Nanobody edits against a carboxymuconolactone decarboxylase family protein

Target, from Geobacter sp. FeAm09: MLPEQQQKAFGEFYDTVRENRILDPKTTLLLHLGAAMAFGCSPCMEYYLGQVEGAGITAEEIGAVQGVVMAVAAGKVNAQLGEVQRRMRKERKASMNETLT

Starting nanobody, numbered sequentially along the chain: QVQLQESGGGLVQAGGSLRLSCAASGNLSNIFLTGWYRQAPGKEREFVAGIFHNGYTNYADSVKGRFTISRDNAKNTVYLQMNSLKPEDTAVYYCAVIKYPRGKPGEYYDYWGQGTQVTVSS

Co-folded model of the target and the binder:
């Protein structure tokens, strides 16, 4: 559990994020839901889904948020393979250079 | 605590108009959303219209262009102007607010009125 001063600061931070003056409240709720999906937090998703539905956000709009999160997750997997293959090629090149010395 | 009192319901012929009122009292700080919801017999309660703390509004597709939500901050009252009423608008209409307790992430409270009957005859 955070120390008391840090708990207070966290609560204040959360309040200002939820009630930001930059994005409309509907967009902010949808972003919160999307972040909850991306981090895999079921309690967070339950919390935001209740508010999203109560604000009249449609199942179609919720599905669009889910689609964005899934696209990012799929992109991450795709990029991981390329990164690993590139690293392996660098290691093989370094080993060959060491052998030729 | 928030107390909500709806008024303005009644019987109206199709094509007619009604104006619902939701008067709020009690602790009115930190209200995030005030909304109108309706429930017809044997059906689930559904969202009709909502007004956020900053004035942004949202409407169910079934009522867009016919219903208008507005707020009078001086009277702590939210209104639903219902025009071009149809028999399928017949329901009990509820007013509700959502509040966020300050400094308590992951918590929210909703408060509900008792409802007002709207009946639209064909």
């Amino acid at each position: 559990m955070l120390p008391e001063q840090q708990q207070k600061a966290f609560g204040e931070f959360y309040d200002t994020v939820r009630e930001n003056r930059i994005l409309d409240p509907k967009t902010t709720l949808l972003l919160h839901l999307g972040a909850a999906m991306a981090f895999g937090c079921s309690p967070c998703m339950e919390y935001y889904l209740g508010q999203v539905e109560g604000a009249g956000i449609t199942a179609e709009e919720i599905g669009a948020v889910q689609g964005v999160v899934m696209a990012v997750a799929a992109g991450k997997v795709n990029a991981q393979l390329g990164e690993v293959q590139r690293r392996m090629r660098k290691e093989r090149k370094a080993s060959m250079n060491e052998t030729l010395t | 605590q928030v107390q909500l009192q709806e008024s303005g319901g009644g019987l109206v012929q199709a094509g007619g108009s009604l104006r619902l009122s939701c008067a709020a009292s009690g602790n009115l700080s930190n209200i995030f959303l005030t909304g109108w919801y309706r429930q017809a017999p044997g059906k689930e309660r559904e969202f009709v219209a909502g007004i956020f703390h900053n004035g942004y509004t949202n409407y169910a597709d079934s009522v867009k262009g016919r219903f208008t939500i507005s707020r009078d901050n001086a009277k702590n009252t939210v209104y639903l102007q219902m025009n071009s009423l149809k028999p399928e608008d017949t329901a009990v209409y509820y007013c509700a607010v959502i509040k966020y307790p300050r400094g308590k992430p992951g918590e929210y409270y909703d408060y509900w009125g008792q409802g007002t009957q709207v009946t639209v005859s064909s």

Every structure and change in binding below is a computed prediction, not a measurement.

1. F52D+Y108L is predicted to be strongly deleterious relative to the parent (the best design so far, here the starting nanobody). The parent's Phe52, in CDR2, lies against target Pro25 and Ala55, and its Tyr108, in CDR3, against target Tyr47 and Gln51. The mutant has no reliable pose. A charged aspartate probably suits that nonpolar patch poorly, but the loss of either ring could matter.

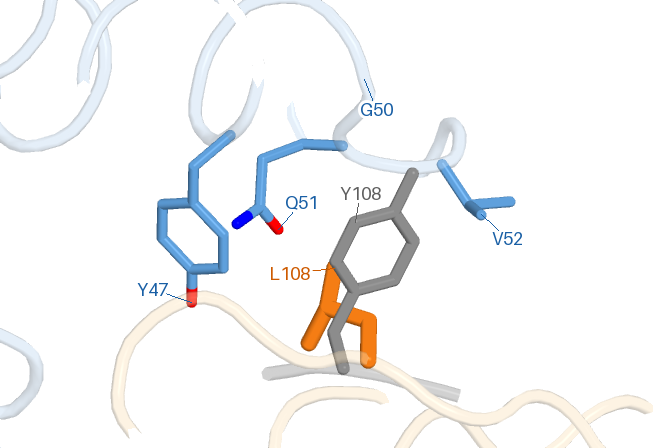
Y108L beside target Tyr47 and Gln51, with the old side chain gray, the new one orange and target residues blue. In every panel, a dashed line is a polar contact in that particular model; the discussion ignores those that don't recur across predictions.

2. F52V+N54F ranks far worse, and the model cannot place it with confidence. Both edits are in CDR2, where Phe52 and Asn54 touch target Pro25. Valine keeps position 52 hydrophobic but may be too short to reach both Pro25 and Ala55, while the new ring at 54 could crowd the loop.

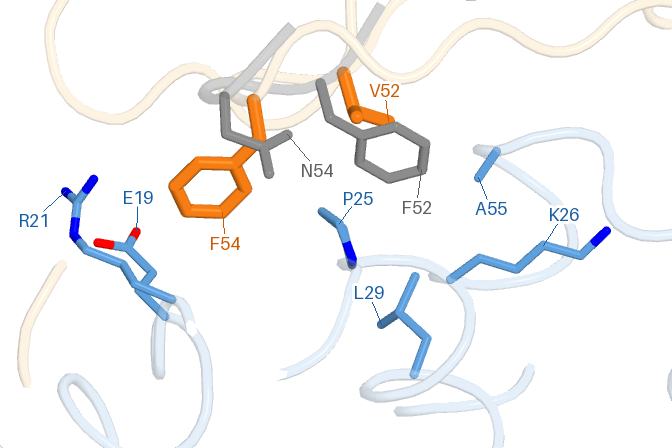
F52V+N54F near target Pro25 and Ala55.

3. Y56M is expected to be a weaker binder. The parent's Tyr56, in CDR2, rests on target Asp24, Pro25 and Lys26. Flexible methionine may sit poorly on this partly charged surface, though no dependable pose emerges to check that against.

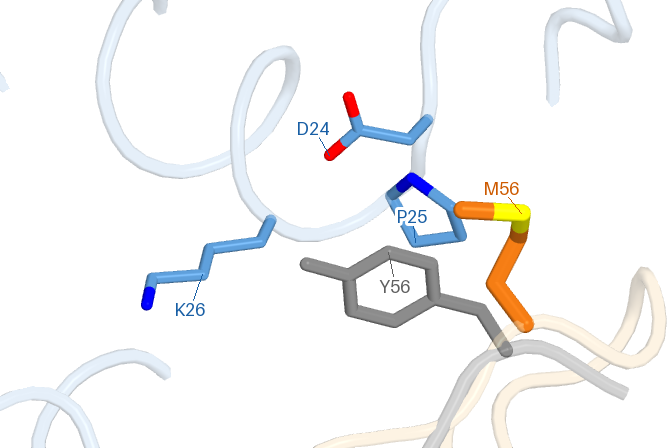
Y56M beside target Asp24, Pro25 and Lys26.

4. L33K+F52Y ranks much worse and yields no trustworthy pose. The parent's Leu33, in CDR1, shares target Ala55 with Phe52. The edits bring a charge and a hydroxyl toward an alanine side chain that can pair with neither, so burying polar groups is a plausible cost.

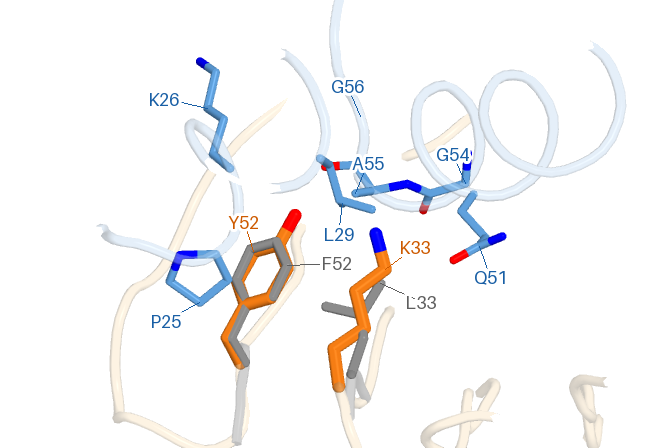
L33K+F52Y laid onto the parent's pose, near target Pro25 and Ala55.

5. P105F is predicted to be neutral, so the parent stays. In CDR3, Pro105 covers target Phe10, Gly11 and Tyr14. Phenylalanine keeps the aromatic partners but loses Gly11, while the binder's His53 picks up target Glu19. This patch seems to accept either ring, with no evident reward for extra bulk.

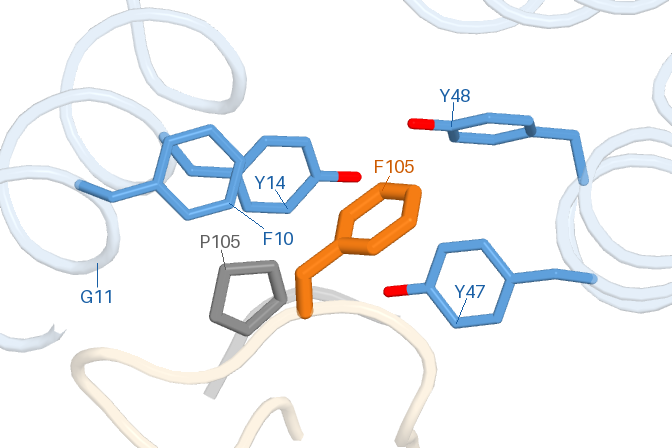
P105F beside target Phe10, Gly11 and Tyr14.

6. Y56T+Y100W ranks worse. Thr56 only grazes target Pro25. In CDR3, Tyr100 lies against target Arg18 and Gln51 and hydrogen-bonds to the latter, whereas Trp100 trades Gln51 for Leu29. The pose shifts, and the binder's His53, Ile98 and Lys99 find new contacts. However, its Gly103 loses a backbone hydrogen bond to target Asp15, and its Pro105 leaves target Phe10 and Gly11. The larger ring may be displacing CDR3, but its effect is not isolated.

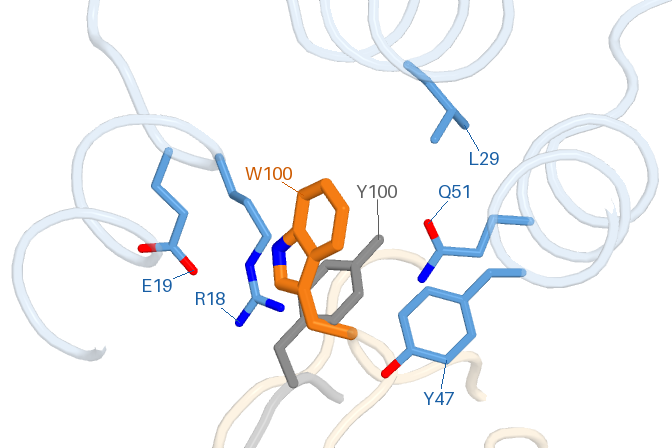
Y100W among target Arg18, Leu29 and Gln51.

7. N54E+Y56H is predicted to be beneficial and becomes the parent. Glu54 touches target Pro25 as asparagine did, and His56 keeps target Asp24 while giving up Pro25 and Lys26. Polar side chains may suit this partly charged area, but no new salt bridge appears, and the contacts explain neither the gain nor which edit supplies it.

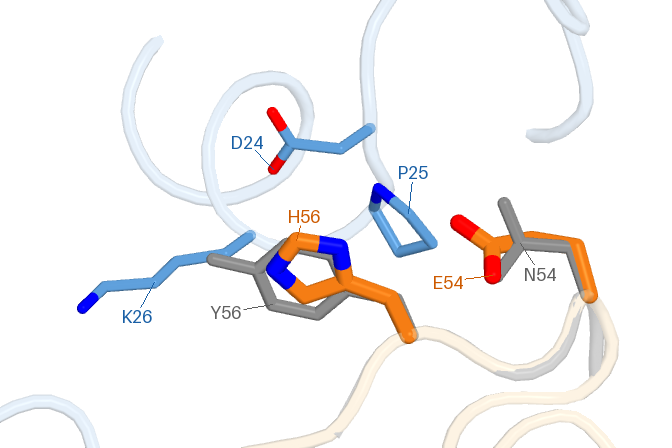
N54E+Y56H beside target Asp24, Pro25 and Lys26.

8. F32V is expected to bind more weakly. Phe32, in CDR1, spans target Pro25 and Leu29, while valine reaches neither and just brushes Glu19. The binder's Tyr100 gains target Glu19, and the backbones of its Pro101 and Glu107 hydrogen-bond to target Arg18. These polar additions apparently do not make up for the lost hydrophobic contact.

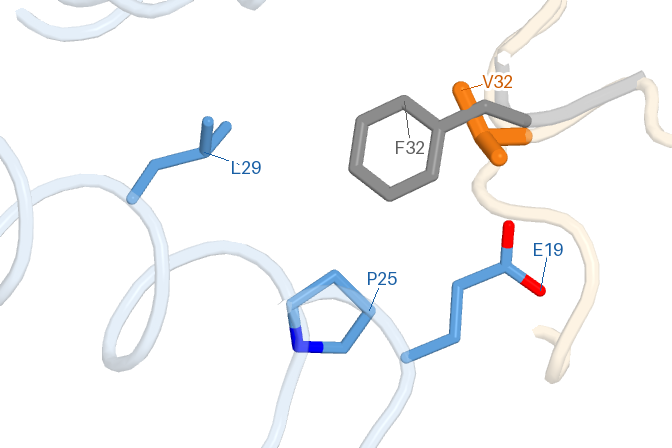
F32V near target Glu19, Pro25 and Leu29.

9. N58L+E107M ranks far below the parent, with no convincing pose. Asn58, in CDR2, hydrogen-bonds to the backbone of target Ala55 and Gly56, which a leucine side chain cannot do. Glu107, in CDR3, has only marginal contact with target Tyr47 in this parent. That makes position 58 the likelier cause, although the pair cannot establish it.

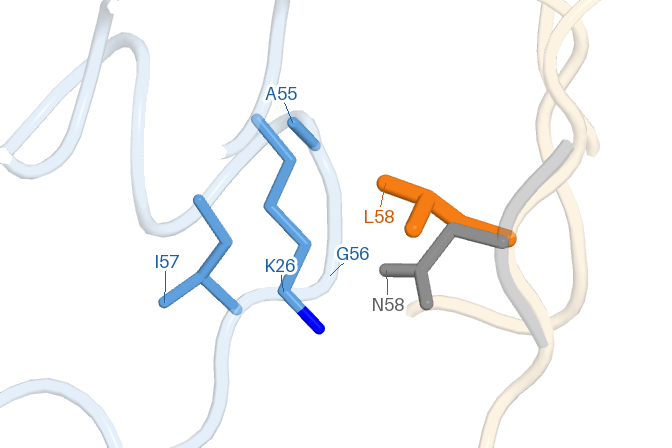
N58L laid onto the parent's pose, beside target Ala55 and Gly56.

10. L33V is predicted to be deleterious. Leucine reaches target Ala55, but the shorter valine only skims Gly54. The binder's Phe32 also loses target Leu29, and its framework Phe47 loses Ala55, despite new contacts from its Tyr37, Ile98 and Tyr108. Position 33 seems to need enough length to hold this hydrophobic cluster together.

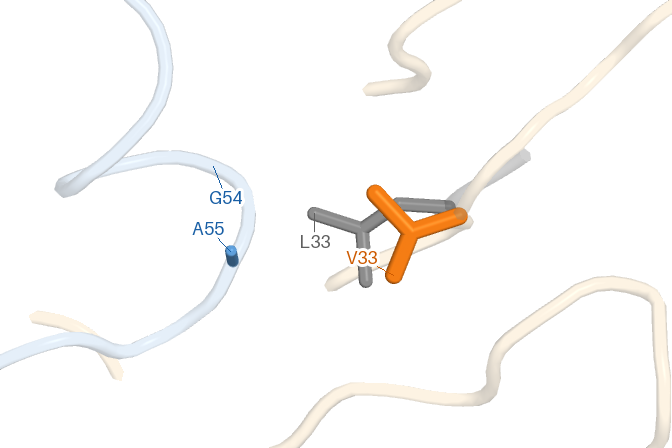
L33V beside target Gly54 and Ala55.

11. Y100E is expected to be a much weaker binder. Glutamate could in principle pair with target Arg18, yet no reliable pose is found. It removes the ring that rests on target Arg18 and Gln51, which suggests that nonpolar surface is worth more here than a complementary charge.

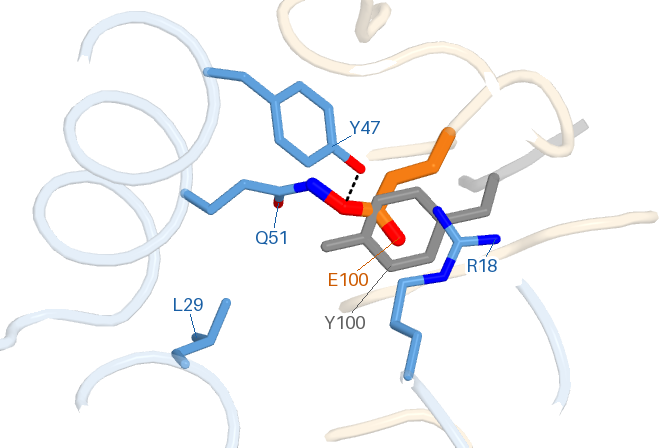
Y100E near target Arg18 and Gln51.

12. E54L+Y100H ranks far worse, and its placement is uncertain. Leucine removes the binder's charge beside target Pro25, and histidine offers target Arg18 and Gln51 a smaller, more polar ring than tyrosine. The result fits a dislike of polar replacements at 100, but Leu54 may contribute.

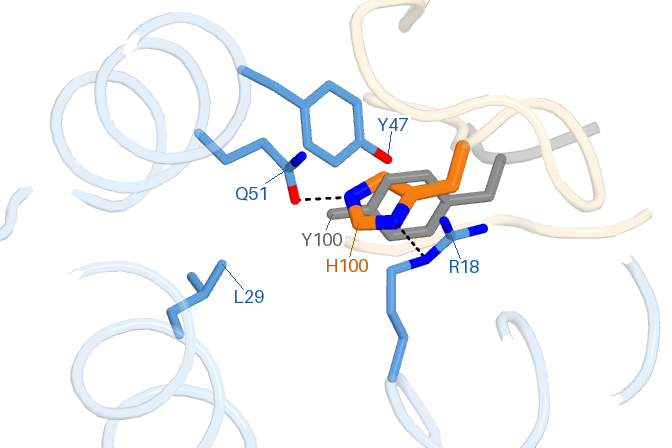
Y100H near target Arg18 and Gln51.

13. F52L+G103S is predicted to be strongly deleterious, with no settled pose. Leucine removes the flat ring against target Pro25 and Ala55. Gly103, in CDR3, hydrogen-bonds to target Asp15 through its backbone, and serine might disfavor the loop shape that allows this. Every replacement of Phe52 so far ranks far worse, but always alongside another edit.

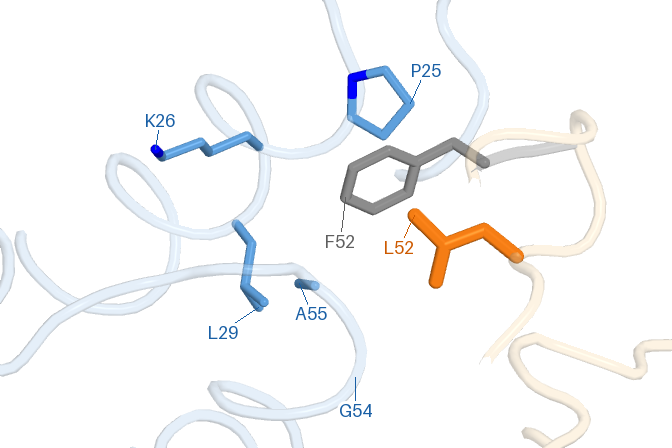
F52L near target Pro25 and Ala55.

14. N58D ranks much worse on its own and cannot be placed confidently. Aspartate is nearly the same shape as asparagine but lacks its hydrogen-bond donor. The binder's Asn58 probably donates to backbone carbonyls at target Ala55 and Gly56, where a carboxylate would be repelled. Loss of that donor would also account for mutant 9.

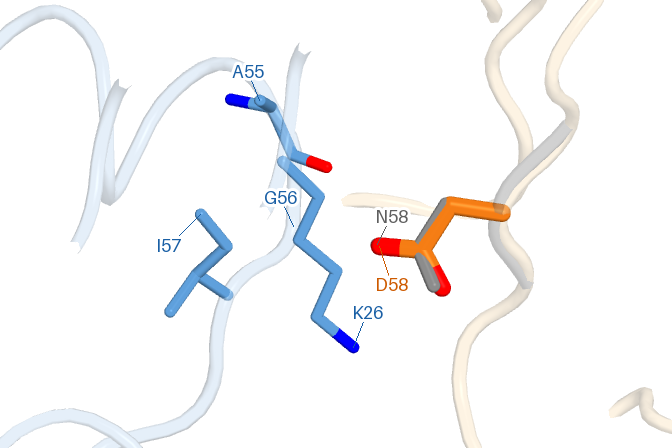
N58D laid onto the parent's pose, beside target Ala55 and Gly56.

15. E54I+Y100N is expected to be a far weaker binder, and no credible pose results. As in mutant 12, the residue beside target Pro25 turns hydrophobic while the one on target Arg18 turns smaller and more polar. Asparagine can form hydrogen bonds but probably covers too little of the arginine. The edits' shares of the loss are unknown.

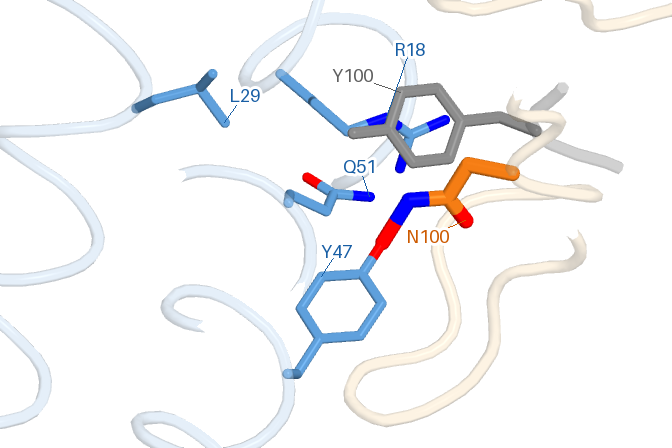
Y100N near target Arg18 and Gln51.

16. H56S ranks better and is the new parent. Histidine lies against target Asp24, whereas serine makes only glancing contact with Pro25, and the binder's His53 gains target Glu19. A small polar residue may let CDR2 settle more comfortably. Similarly small threonine ranks worse in mutant 6, but there it accompanies Y100W in a different parent.

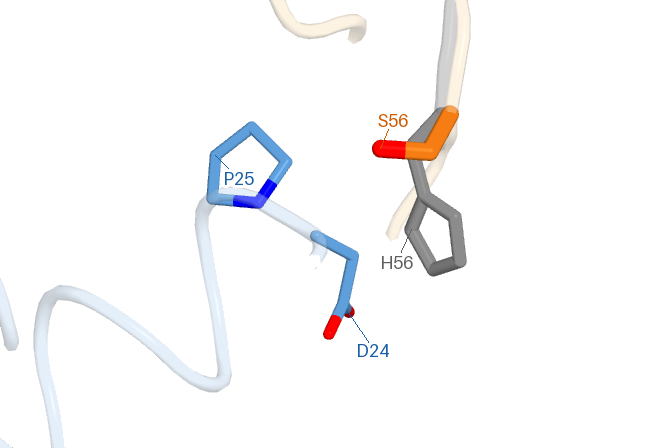
H56S beside target Asp24 and Pro25.

17. R102L+G103R is predicted to be highly deleterious. In CDR3, the parent's Arg102 forms salt bridges with target Asp15 and Glu19, despite sitting near target Arg18, and Gly103 adds its backbone bond to Asp15. Neither new residue keeps a stable contact. The binder's Tyr100 moves from target Gln51 to Glu19, which His53 lets go. Moving the arginine along by one position evidently does not preserve its pairing with these acids.

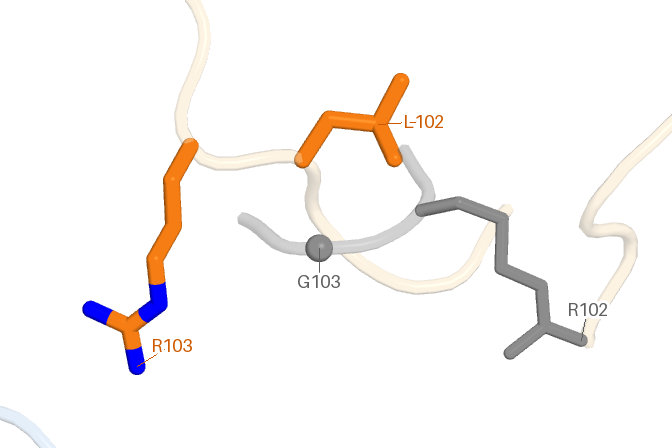
R102L+G103R, with the old binder laid onto the new pose and no target residue close enough to draw.

18. L33F+Y100I is expected to be a stronger binder and is carried forward. Phe33 keeps target Ala55, and Ile100 stays on target Arg18 while giving up Gln51 and its hydrogen bond. The binder's Ile98 gains target Gly54, and its Tyr108 gains target Gly50. Phenylalanine plausibly fills space that valine leaves empty, and isoleucine may cover the arginine's aliphatic stem without tryptophan's bulk. Neither edit is tested alone.

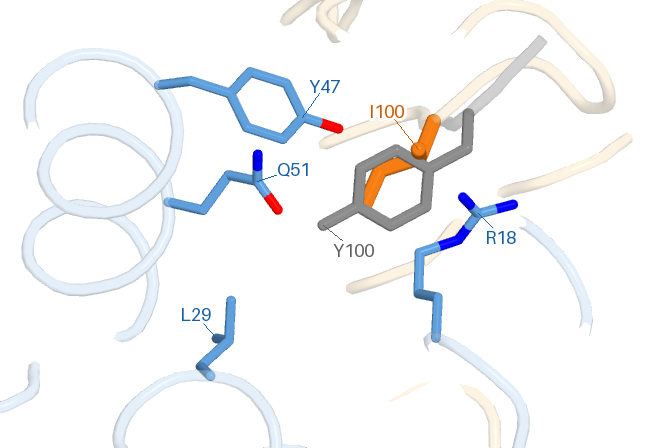
Y100I near target Arg18 and Gln51.

This last mutant is the best overall and carries L33F+N54E+Y56S+Y100I. It ranks far better than the start, and its predicted interface is moderately confident.

Final nanobody: QVQLQESGGGLVQAGGSLRLSCAASGNLSNIFFTGWYRQAPGKEREFVAGIFHEGSTNYADSVKGRFTISRDNAKNTVYLQMNSLKPEDTAVYYCAVIKIPRGKPGEYYDYWGQGTQVTVSS

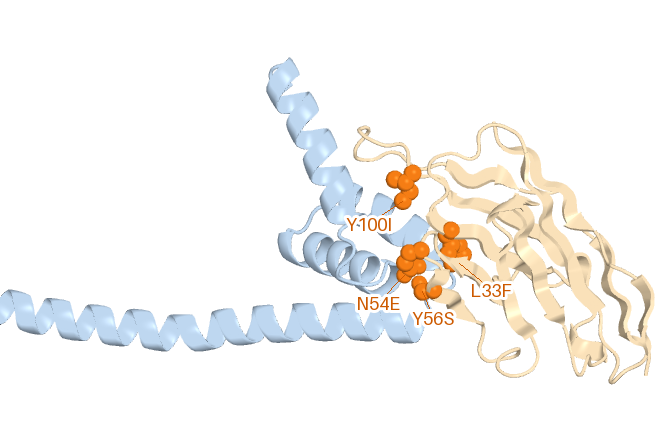
The final complex, with the target pale blue, the binder pale orange and side chains that differ from the start as orange spheres.

For this target, the predictions favor large nonpolar side chains over its Pro25, Leu29 and Ala55, supplied by the binder's Phe32, Phe33, Phe47 and Phe52. They also favor Asn58 as a likely donor to the backbone at target Ala55 and Gly56, next to the bond from framework Tyr37 to the Gly54 backbone. Nearby, the preferred CDR2 has polar residues, with glutamate at 54 and a small serine at 56.

In CDR3, they favor a hydrophobic residue of moderate size at 100 against target Arg18, and the Arg102 and Gly103 pair facing target Asp15 and Glu19. Proline or phenylalanine at 105 covers target Phe10 and Tyr14, and Tyr108 lies along target Tyr47, Gly50 and Gln51.

The clearest things to avoid, based on single edits, are shrinking binder position 32 or 33 to valine, methionine at 56, and an acid at 58 or 100. Paired edits argue less firmly against replacing Phe52, Arg102 or Gly103, and against lysine at 33, hydrophobic residues at 54, or histidine and asparagine at 100.